# Fitting a minibinder to a Bacillus DUF3885 protein

A phenylalanine sits at the start of a β-strand in this DUF3885 domain-containing protein from Bacillus, with an aromatic-rich loop just before it. That residue lay at the heart of the site covered by a 91-residue minibinder, which met the target with helices, loops and a short strand of its own.

Target sequence: MSDQITSFLKSHFPNLVLTPPLFYGWHFGLRFEVADWSLGEESVVLEKAGDRALKIVRYAFDPEDDILFVTDVYTQHEHELMKQKLLVYQKYVRRQVRNRLRHELLTFVRSELDEPLTLERFTLTCQLQDIRLRPLLHAICQEDFYGPNQIMNGKLGYEIYLINLSKQMIFHLYDDRGCDLIAATSL

Starting binder: MKIEEVVKLVLKMFFKEYVERLEKIIEKMKEEFGIEGELGLNTEPYNPEANLEFFKELVEKRGKEVFSPEEREYILREIEKELERVRRRKR

Predicted complex (target, then binder):
């Protein structure tokens, strides 16, 4: 069975492994610094970081663009992900599109490491305007500071990718420090 | 020319619109919002061997559209030299 994310990546991002950091793992893209610790207070720095990430996404993407909203959850043991731990789609996506959510279990083994990683991949097909971007981006920037209950109800590692099918770009805000935006090399 | 410049040339000649869009984004973010960014044209992504093979195939199949025969031969030679280097380091 061919799924939408696999077909899209094969066609437009050949040889890409969807894992951070996208900026160094792909041929061309942008990396932005969004936190500015010269601003002083932690709460100000984190709010500004979320606002800067929002400006980047809103400039690069259009509201009607088709998006694959991907959440990867990393585990080292089977059954670490509990039913109630993944909150992101309930909190940050319009209710009408949530039934398009897909789930798959993947195992990823890096060539330089003998340790297997397990990931659970959730993919939601939507438009950018279906995503509550501001609260989502702020939650990602604040995850390490204000507790885990915004994306995950727990402490599991995660990554969120906004794959833009309309413009053939991938956006990844990795935390308060910054984000990567990569573009296709499709032929 | 160094492999980095060869890869940048291939990217710019074949994927100009995407590179130009990225350049506009980075300039806009800096100019209007003071958001610092970096444009990357990367020769050593996580899968450098596979990606250099992709560029080699691209230049072999479509290089005549944009490069003279002498330029195309030079570019292919530089890519192959870097492929050999990458394969030796991958152990």
């Amino acid at each position: 069975m061919s799924d939408q994310i696999t077909s899209f990546l094969k066609s437009h991002f050949p040889n890409l492994v969807l894992t951070p950091p996208l900026f160094y793992g792909w041929h061309f893209g942008l990396r932005f610094e969004v936190a500015d610790w010269s601003l002083g207070e932690e709460s100000v720095v984190l709010e500004k970081a979320g606002d800067r990430a929002l400006k980047i996404v809103r400039y690069a993407f259009d509201p009607e663009d088709d998006i694959l909203f991907v959440t990867d959850v990393y585990t080292q043991h089977e059954h670490e992900l509990m039913k109630q731990k993944l909150l992101v789609y309930q909190k940050y996506v319009r209710r009408q599109v949530r039934n398009r959510l897909r789930h798959e279990l993947l195992t990823f083994v890096r060539s330089e490491l003998d340790e297997p990683l397990t990931l659970e991949r959730f993919t939601l097909t939507c438009q950018l305007q279906d995503i509550r971007l501001r609260p989502l981006l702020h939650a990602i920037c604040q995850e390490d500071f204000y507790g885990p209950n915004q994306i995950m109800n727990g402490k599991l590692g995660y990554e969120i990718y906004l794959i833009n099918l309309s413009k053939q770009m991938i956006f990844h805000l990795y935390d308060d420090r910054g984000c990567d935006l990569i573009a296709a090399t499709s032929l | 020319m160094k492999i980095e410049e060869v890869v940048k040339l291939v990217l710019k000649m074949f994927f100009k619109e995407y590179v130009e869009r990225l350049e506009k984004i980075i300039e806009k973010m800096k100019e209007e919002f003071g958001i610092e960014g970096e444009l990357g044209l990367n020769t050593e992504p996580y899968n450098p061997e596979a990606n250099l093979e992709f560029f080699k195939e691209l230049v072999e199949k479509r290089g005549k559209e944009v490069f003279s025969p002498e330029e195309r031969e030079y570019i292919l030679r530089e890519i192959e030299k870097e492929l050999e280097r990458v394969r030796r380091r991958k152990r």

Every structure here was modeled, and every binding outcome is a prediction drawn from those models, not a measurement. Each variant was compared with the parent sequence, meaning the best design up to that point.

## L22M/N42S/Y46R

Put simply, L22M/N42S/Y46R was predicted to leave the binder sticking about as before. In its second helix, Met22 gave up target Phe28 and reached Met169, Leu181 and Ile182. In the binder's loop, Ser42 lost the asparagine's hydrogen bonds, while Arg46 made new ones to the target backbone at Pro20 and Tyr24. Gains and losses may have canceled.

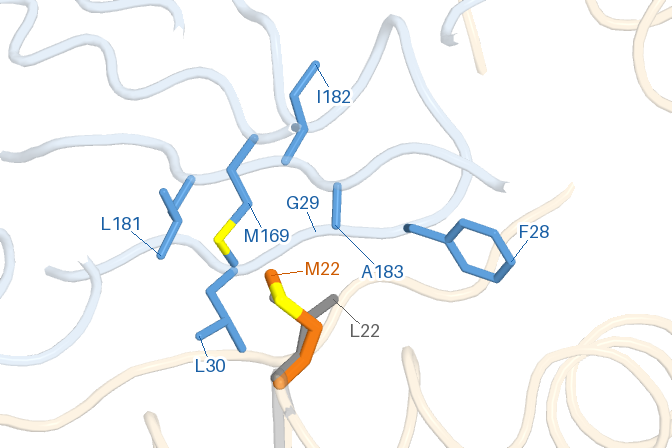
L22M beside target Phe28, Leu30, Met169 and Leu181, with the old side chain gray, the new one orange and target residues blue. The close-ups each come from a single predicted structure, whose polar contacts are dashed; the text follows the consensus of the predictions, so the two can differ.

## G37F

Once G37F was made, the binder was expected to grip more loosely than the parent sequence. The new ring on the binder's strand rested against target Phe32, but binder Leu22 lost touch with target Gly29 and Ala183. Despite new polar contacts elsewhere, bulk in place of glycine may have disturbed the fit.

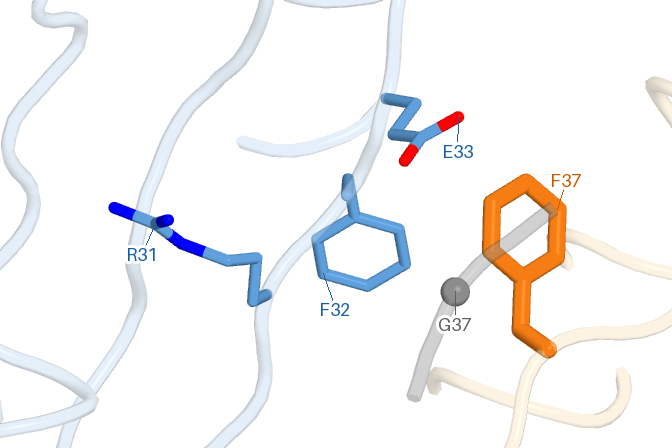
G37F beside target Arg31, Phe32 and Glu33.

## Y18V/P45E/N51Y

The Y18V/P45E/N51Y mutations were roughly neutral for predicted affinity. Val18, in the binder's second helix, kept target Phe28 but lost Ala183, Ala184 and a hydrogen bond to Gln168. Binder Glu45 let go of target Gly25 and Trp26, and Tyr51 met target His27 without the former hydrogen bond. Those interactions seemed dispensable, at least in this combination.

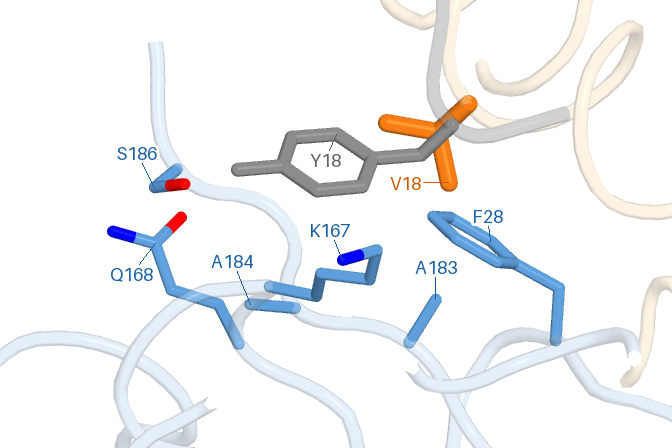
Y18V near target Phe28, Gln168, Ala183 and Ala184.

## F15Y/I25K/G40S

F15Y/I25K/G40S made the modeled binder stick less tightly. In its second helix, Ile25 had touched target Leu30, Tyr59 and Ala60, whereas lysine kept only Tyr59. Binder Tyr15 traded target Leu187 for a hydrogen bond to the Ser186 backbone, and binder Ser40 added contact with target Phe23. A charge on a greasy patch is a plausible cause, though no mutation was isolated.

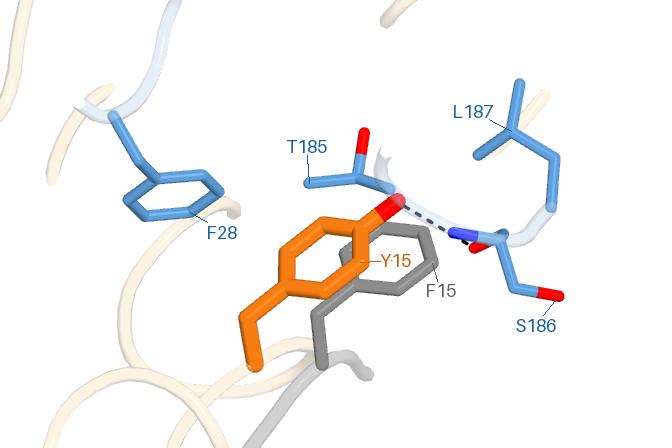
F15Y near target Phe28, Thr185, Ser186 and Leu187, with the old binder laid onto the new pose.

## E36D/L58M

With E36D/L58M, the computed grip was about as tight as the parent sequence's. Binder loop residue 36 bonded to target Glu33 through its backbone, a link the shorter aspartate preserved. In the binder's third helix, Met58 lost the leucine's contact with target Leu187 at little apparent cost.

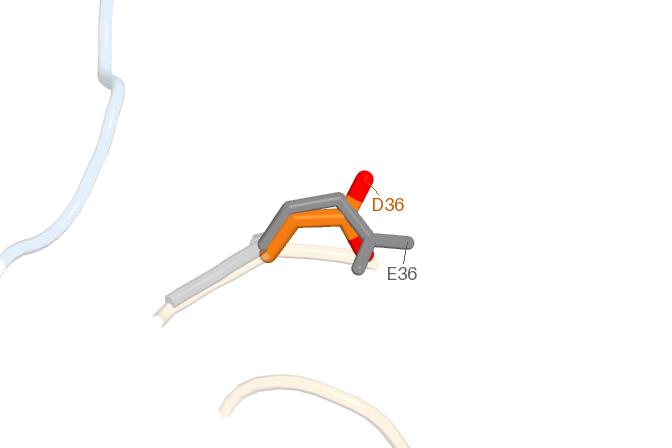
E36D, with no target residue close enough to be drawn.

## L22I

The L22I mutation reduced predicted affinity. Binder Leu22 had nestled among target Phe28, Gly29, Leu30 and Ala183, and isoleucine kept all but Gly29. Although the same size as leucine, isoleucine branches closer to the backbone, which may suit both the helix and this surface less well.

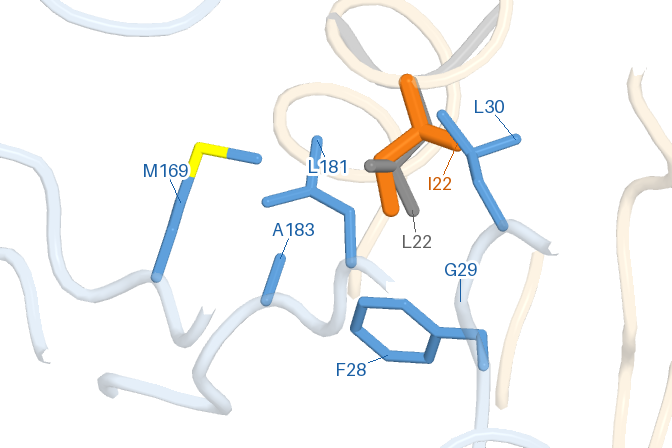
L22I among target Phe28, Gly29, Leu30 and Ala183.

## G40N/L58T

G40N/L58T was predicted to leave the binder holding on much as before. Asn40, on the binder's strand, retained the backbone hydrogen bond to target Gly29 and added a bond to the backbone of target Phe23. Binder Thr58 lost target Leu187. The strand apparently had room for a side chain at position 40.

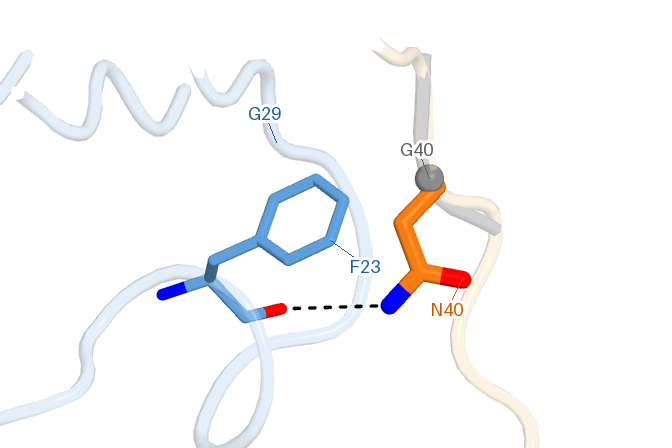
G40N beside target Phe23 and Gly29.

## N42S

With N42S alone, the binder was expected to grip about as tightly as the parent sequence. Asn42 in its loop had hydrogen-bonded to the target backbone at Tyr24 and Trp26. The shorter serine lost those bonds but kept the backbone pairing with target His27, suggesting that the amide added little.

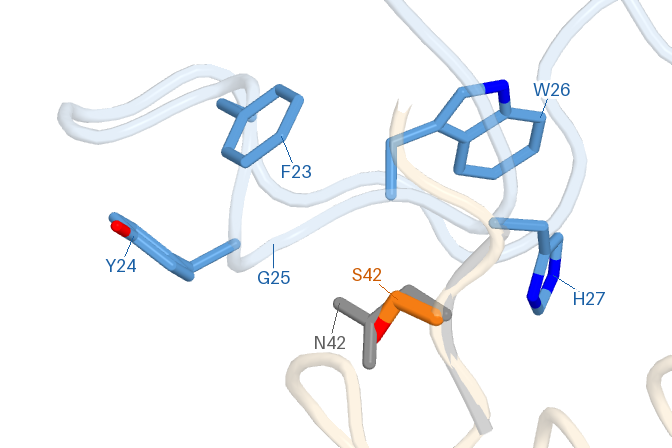
N42S along the target stretch from Phe23 to His27.

## Y18S

The Y18S mutation enhanced predicted affinity and was carried into the parent sequence. Binder Ser18 still touched target Phe28, but exchanged the tyrosine's other contacts for a hydrogen bond to the backbone of target Ala184. Valine had brought no gain here alongside other mutations, so the short reach of serine's hydroxyl may have mattered more than simply removing the ring.

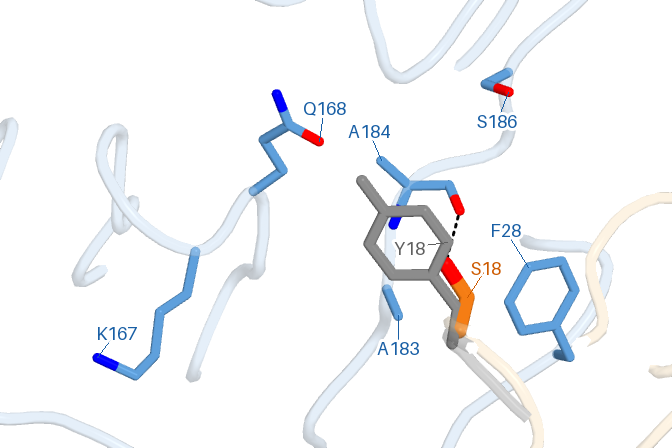
Y18S near target Phe28, Gln168 and Ala184.

## N51H/F55Y

Put simply, N51H/F55Y made the modeled binder stick more tightly, and both mutations joined Y18S in the parent sequence. These positions in the binder's third helix faced target His27. His51 preserved the asparagine's hydrogen bond to it, while Tyr55 added one that phenylalanine could not make. A histidine welcomes partners that are both aromatic and polar, which may explain the gain, but neither mutation was tried alone.

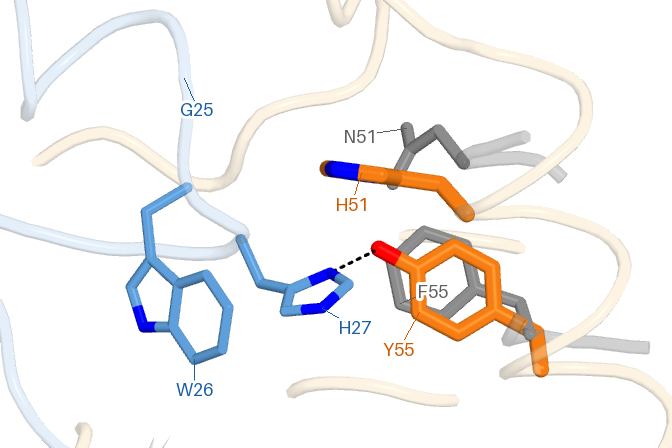
N51H/F55Y beside target Gly25, Trp26 and His27.

## M13A

Once M13A was made, the predicted grip stayed close to that of the parent sequence. Neither methionine nor alanine at this spot in the binder's first helix made lasting contact with the target, consistent with the neutral result.

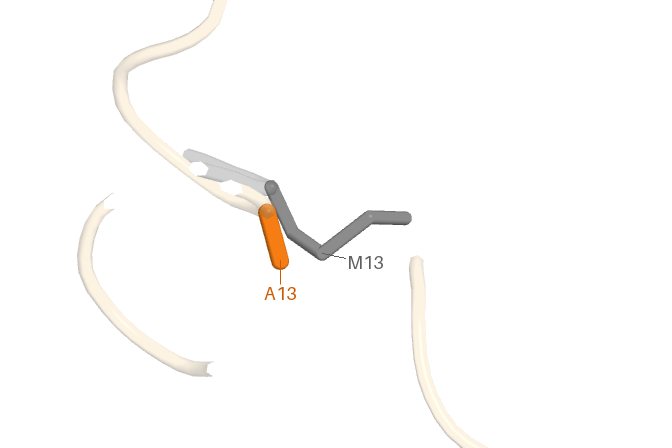
M13A, with no target residue near enough to show.

## F15E/E36D/F54L

The F15E/E36D/F54L mutations sharply reduced computed affinity. Binder Glu15 gained hydrogen bonds to target Thr185 and Ser186 but put a charge against target Phe28. Binder Phe54 had contacted target His27 and Thr185, whereas leucine only grazed His27, and binder Asp36 lost its backbone bond to target Glu33. Since E36D had been tolerated earlier, the missing aromatic rings are the likelier cause.

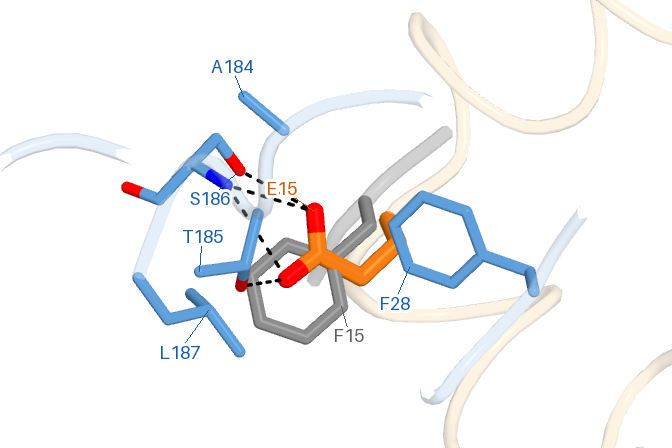
F15E near target Phe28, Thr185 and Ser186.

## R21H/I35V

R21H/I35V was predicted to leave the binder sticking about as well as before. His21, in its second helix, lost the arginine's hydrogen bond to the target Lys167 backbone and only brushed Met169. Val35, in the following binder loop, kept target Phe32 and Arg52 but not Lys55. Both positions seemed to tolerate a shorter side chain.

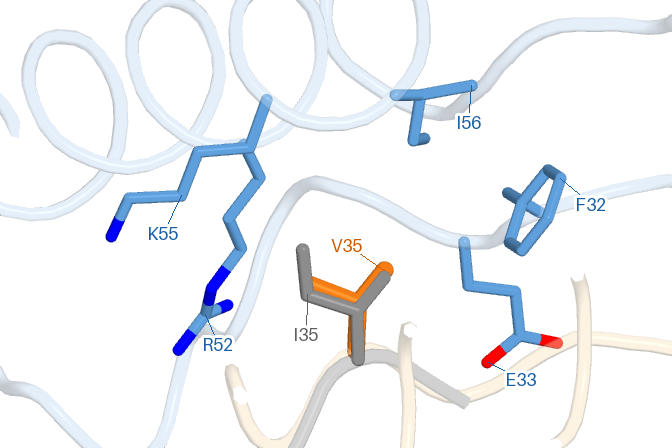
I35V near target Phe32, Arg52 and Lys55.

## F15T/G37D/L39Y

With F15T/G37D/L39Y, the binder was expected to grip far more loosely than the parent sequence. No reliable arrangement of the complex emerged, so there were no new contacts to interpret. Previously, binder Phe15 had leaned on target Phe28, and binder Leu39 on target Leu30. Changing both while adding a charge to the binder's strand may have undone the hydrophobic center of the interface.

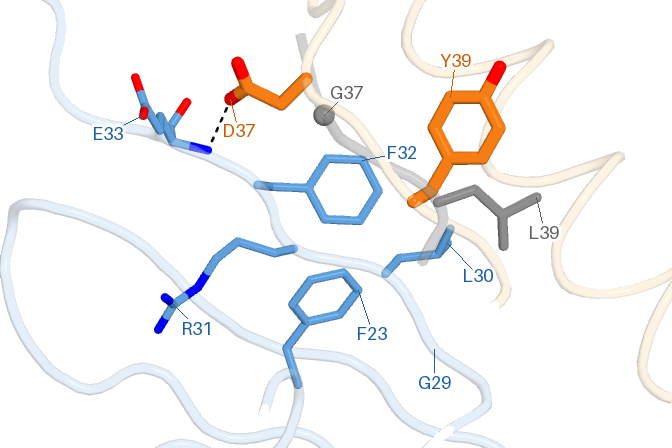
L39Y and G37D with target Phe23 and Gly29 through Glu33.

## K24I/P45W

The K24I/P45W mutations lowered predicted affinity. Binder position 24, in the second helix, only skimmed target Tyr59 before and after, and Trp45 in the binder's loop made just glancing contact with target Tyr24, Trp26 and His27. Binder Ile26 lost target Phe32, but the contacts offer no clear explanation.

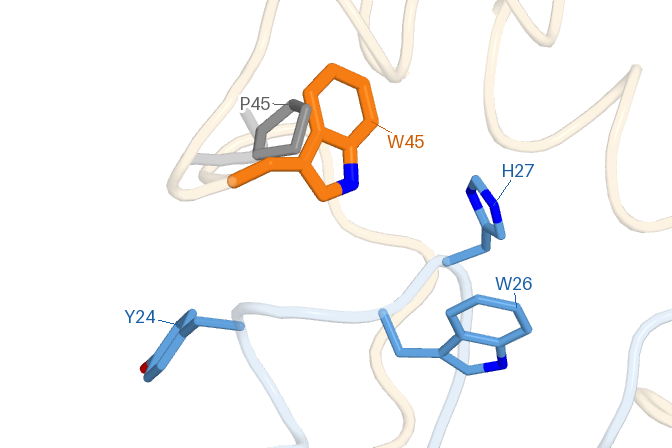
P45W near target Tyr24, Trp26 and His27.

## M29L/F54Y

M29L/F54Y made the modeled binder stick much less tightly. Leu29, in its second helix, kept the methionine's partners, target Phe32, Ile56 and Tyr59, though nearby binder Ile25 and Ile26 lost some contact. Binder Tyr54 left target His27 and Thr185 for Pro14. Either a shifted helix or the displaced ring could be responsible.

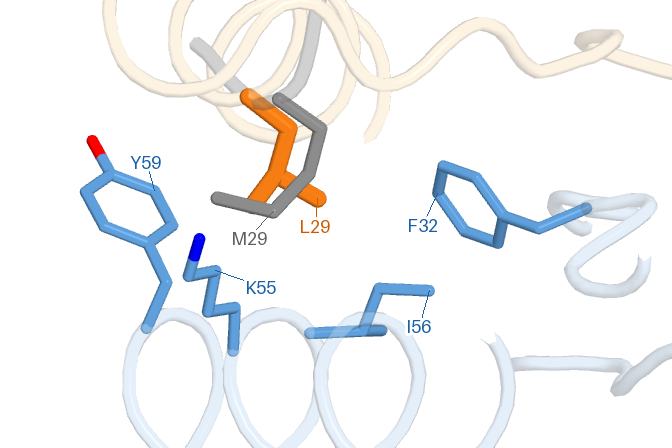
M29L among target Phe32, Lys55, Ile56 and Tyr59.

## I26R/N42S/T43S

Once I26R/N42S/T43S was made, the binder was predicted to grip more tightly than the parent sequence, which it replaced. Arg26, in the binder's second helix, kept target Leu30, perhaps through its hydrocarbon stem, but lost Phe32. In the binder's loop, Ser42 retained only the backbone bond to target His27, while Ser43 came lightly against target Phe23 and Tyr24. These contacts do not explain the gain. N42S had been neutral alone in the starting binder, hinting at the other mutations or the combination.

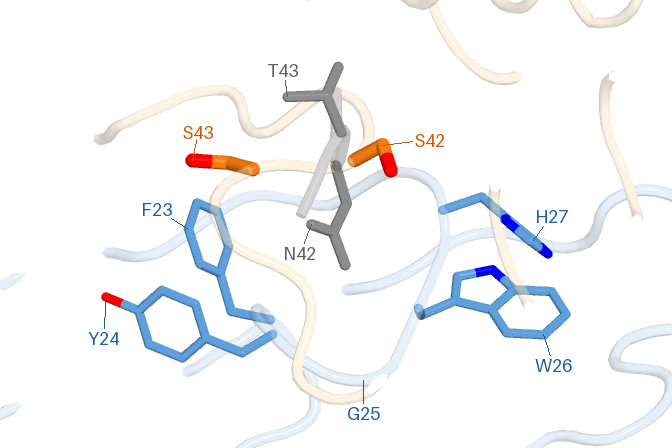
N42S and T43S along the target stretch from Phe23 to His27.

## Y18S/I26R/N42S/T43S/N51H/F55Y together

That variant was the best overall, carrying Y18S/I26R/N42S/T43S/N51H/F55Y. Its interface was modeled with confidence, and its predicted binding was far better than the starting binder's.

Final binder: MKIEEVVKLVLKMFFKESVERLEKIREKMKEEFGIEGELGLSSEPYNPEAHLEFYKELVEKRGKEVFSPEEREYILREIEKELERVRRRKR

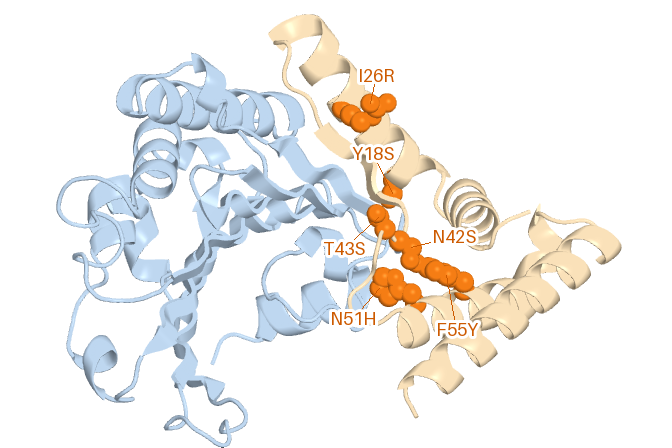
The whole final complex, with the target pale blue, the binder pale orange and side chains that differ from the start as orange spheres.

## What this target wants from a binder

The predictions favored a hydrophobic face over target Phe28, Leu30, Phe32 and Tyr59, supplied by binder Leu11, Phe15, Leu22, Ile25, Met29 and Leu39. Shape appeared to matter as well as greasiness, since even isoleucine at position 22 weakened predicted binding. Alongside that face, binder residues 38, 40 and 42 paired backbone to backbone with target Arg31, Gly29 and His27, with some freedom of side chain at 40 and 42.

The favored polar groups were closely placed: a small serine at binder position 18 bonding to the target Ala184 backbone, and binder His51 and Tyr55 joining Phe54 around target His27. Binder Arg26, Ser42 and Ser43 were favored as a set, while positions 13, 21, 35 and 58 tolerated the replacements tried.

The predictions argued against bulk at binder position 37 and, less directly, against a charge at 25 or the K24I/P45W pair. Every variant that replaced binder Phe15 or Phe54 also fared worse, although each carried other mutations too. The choice the models favored was to keep those rings, even when a substitute offered extra hydrogen bonds.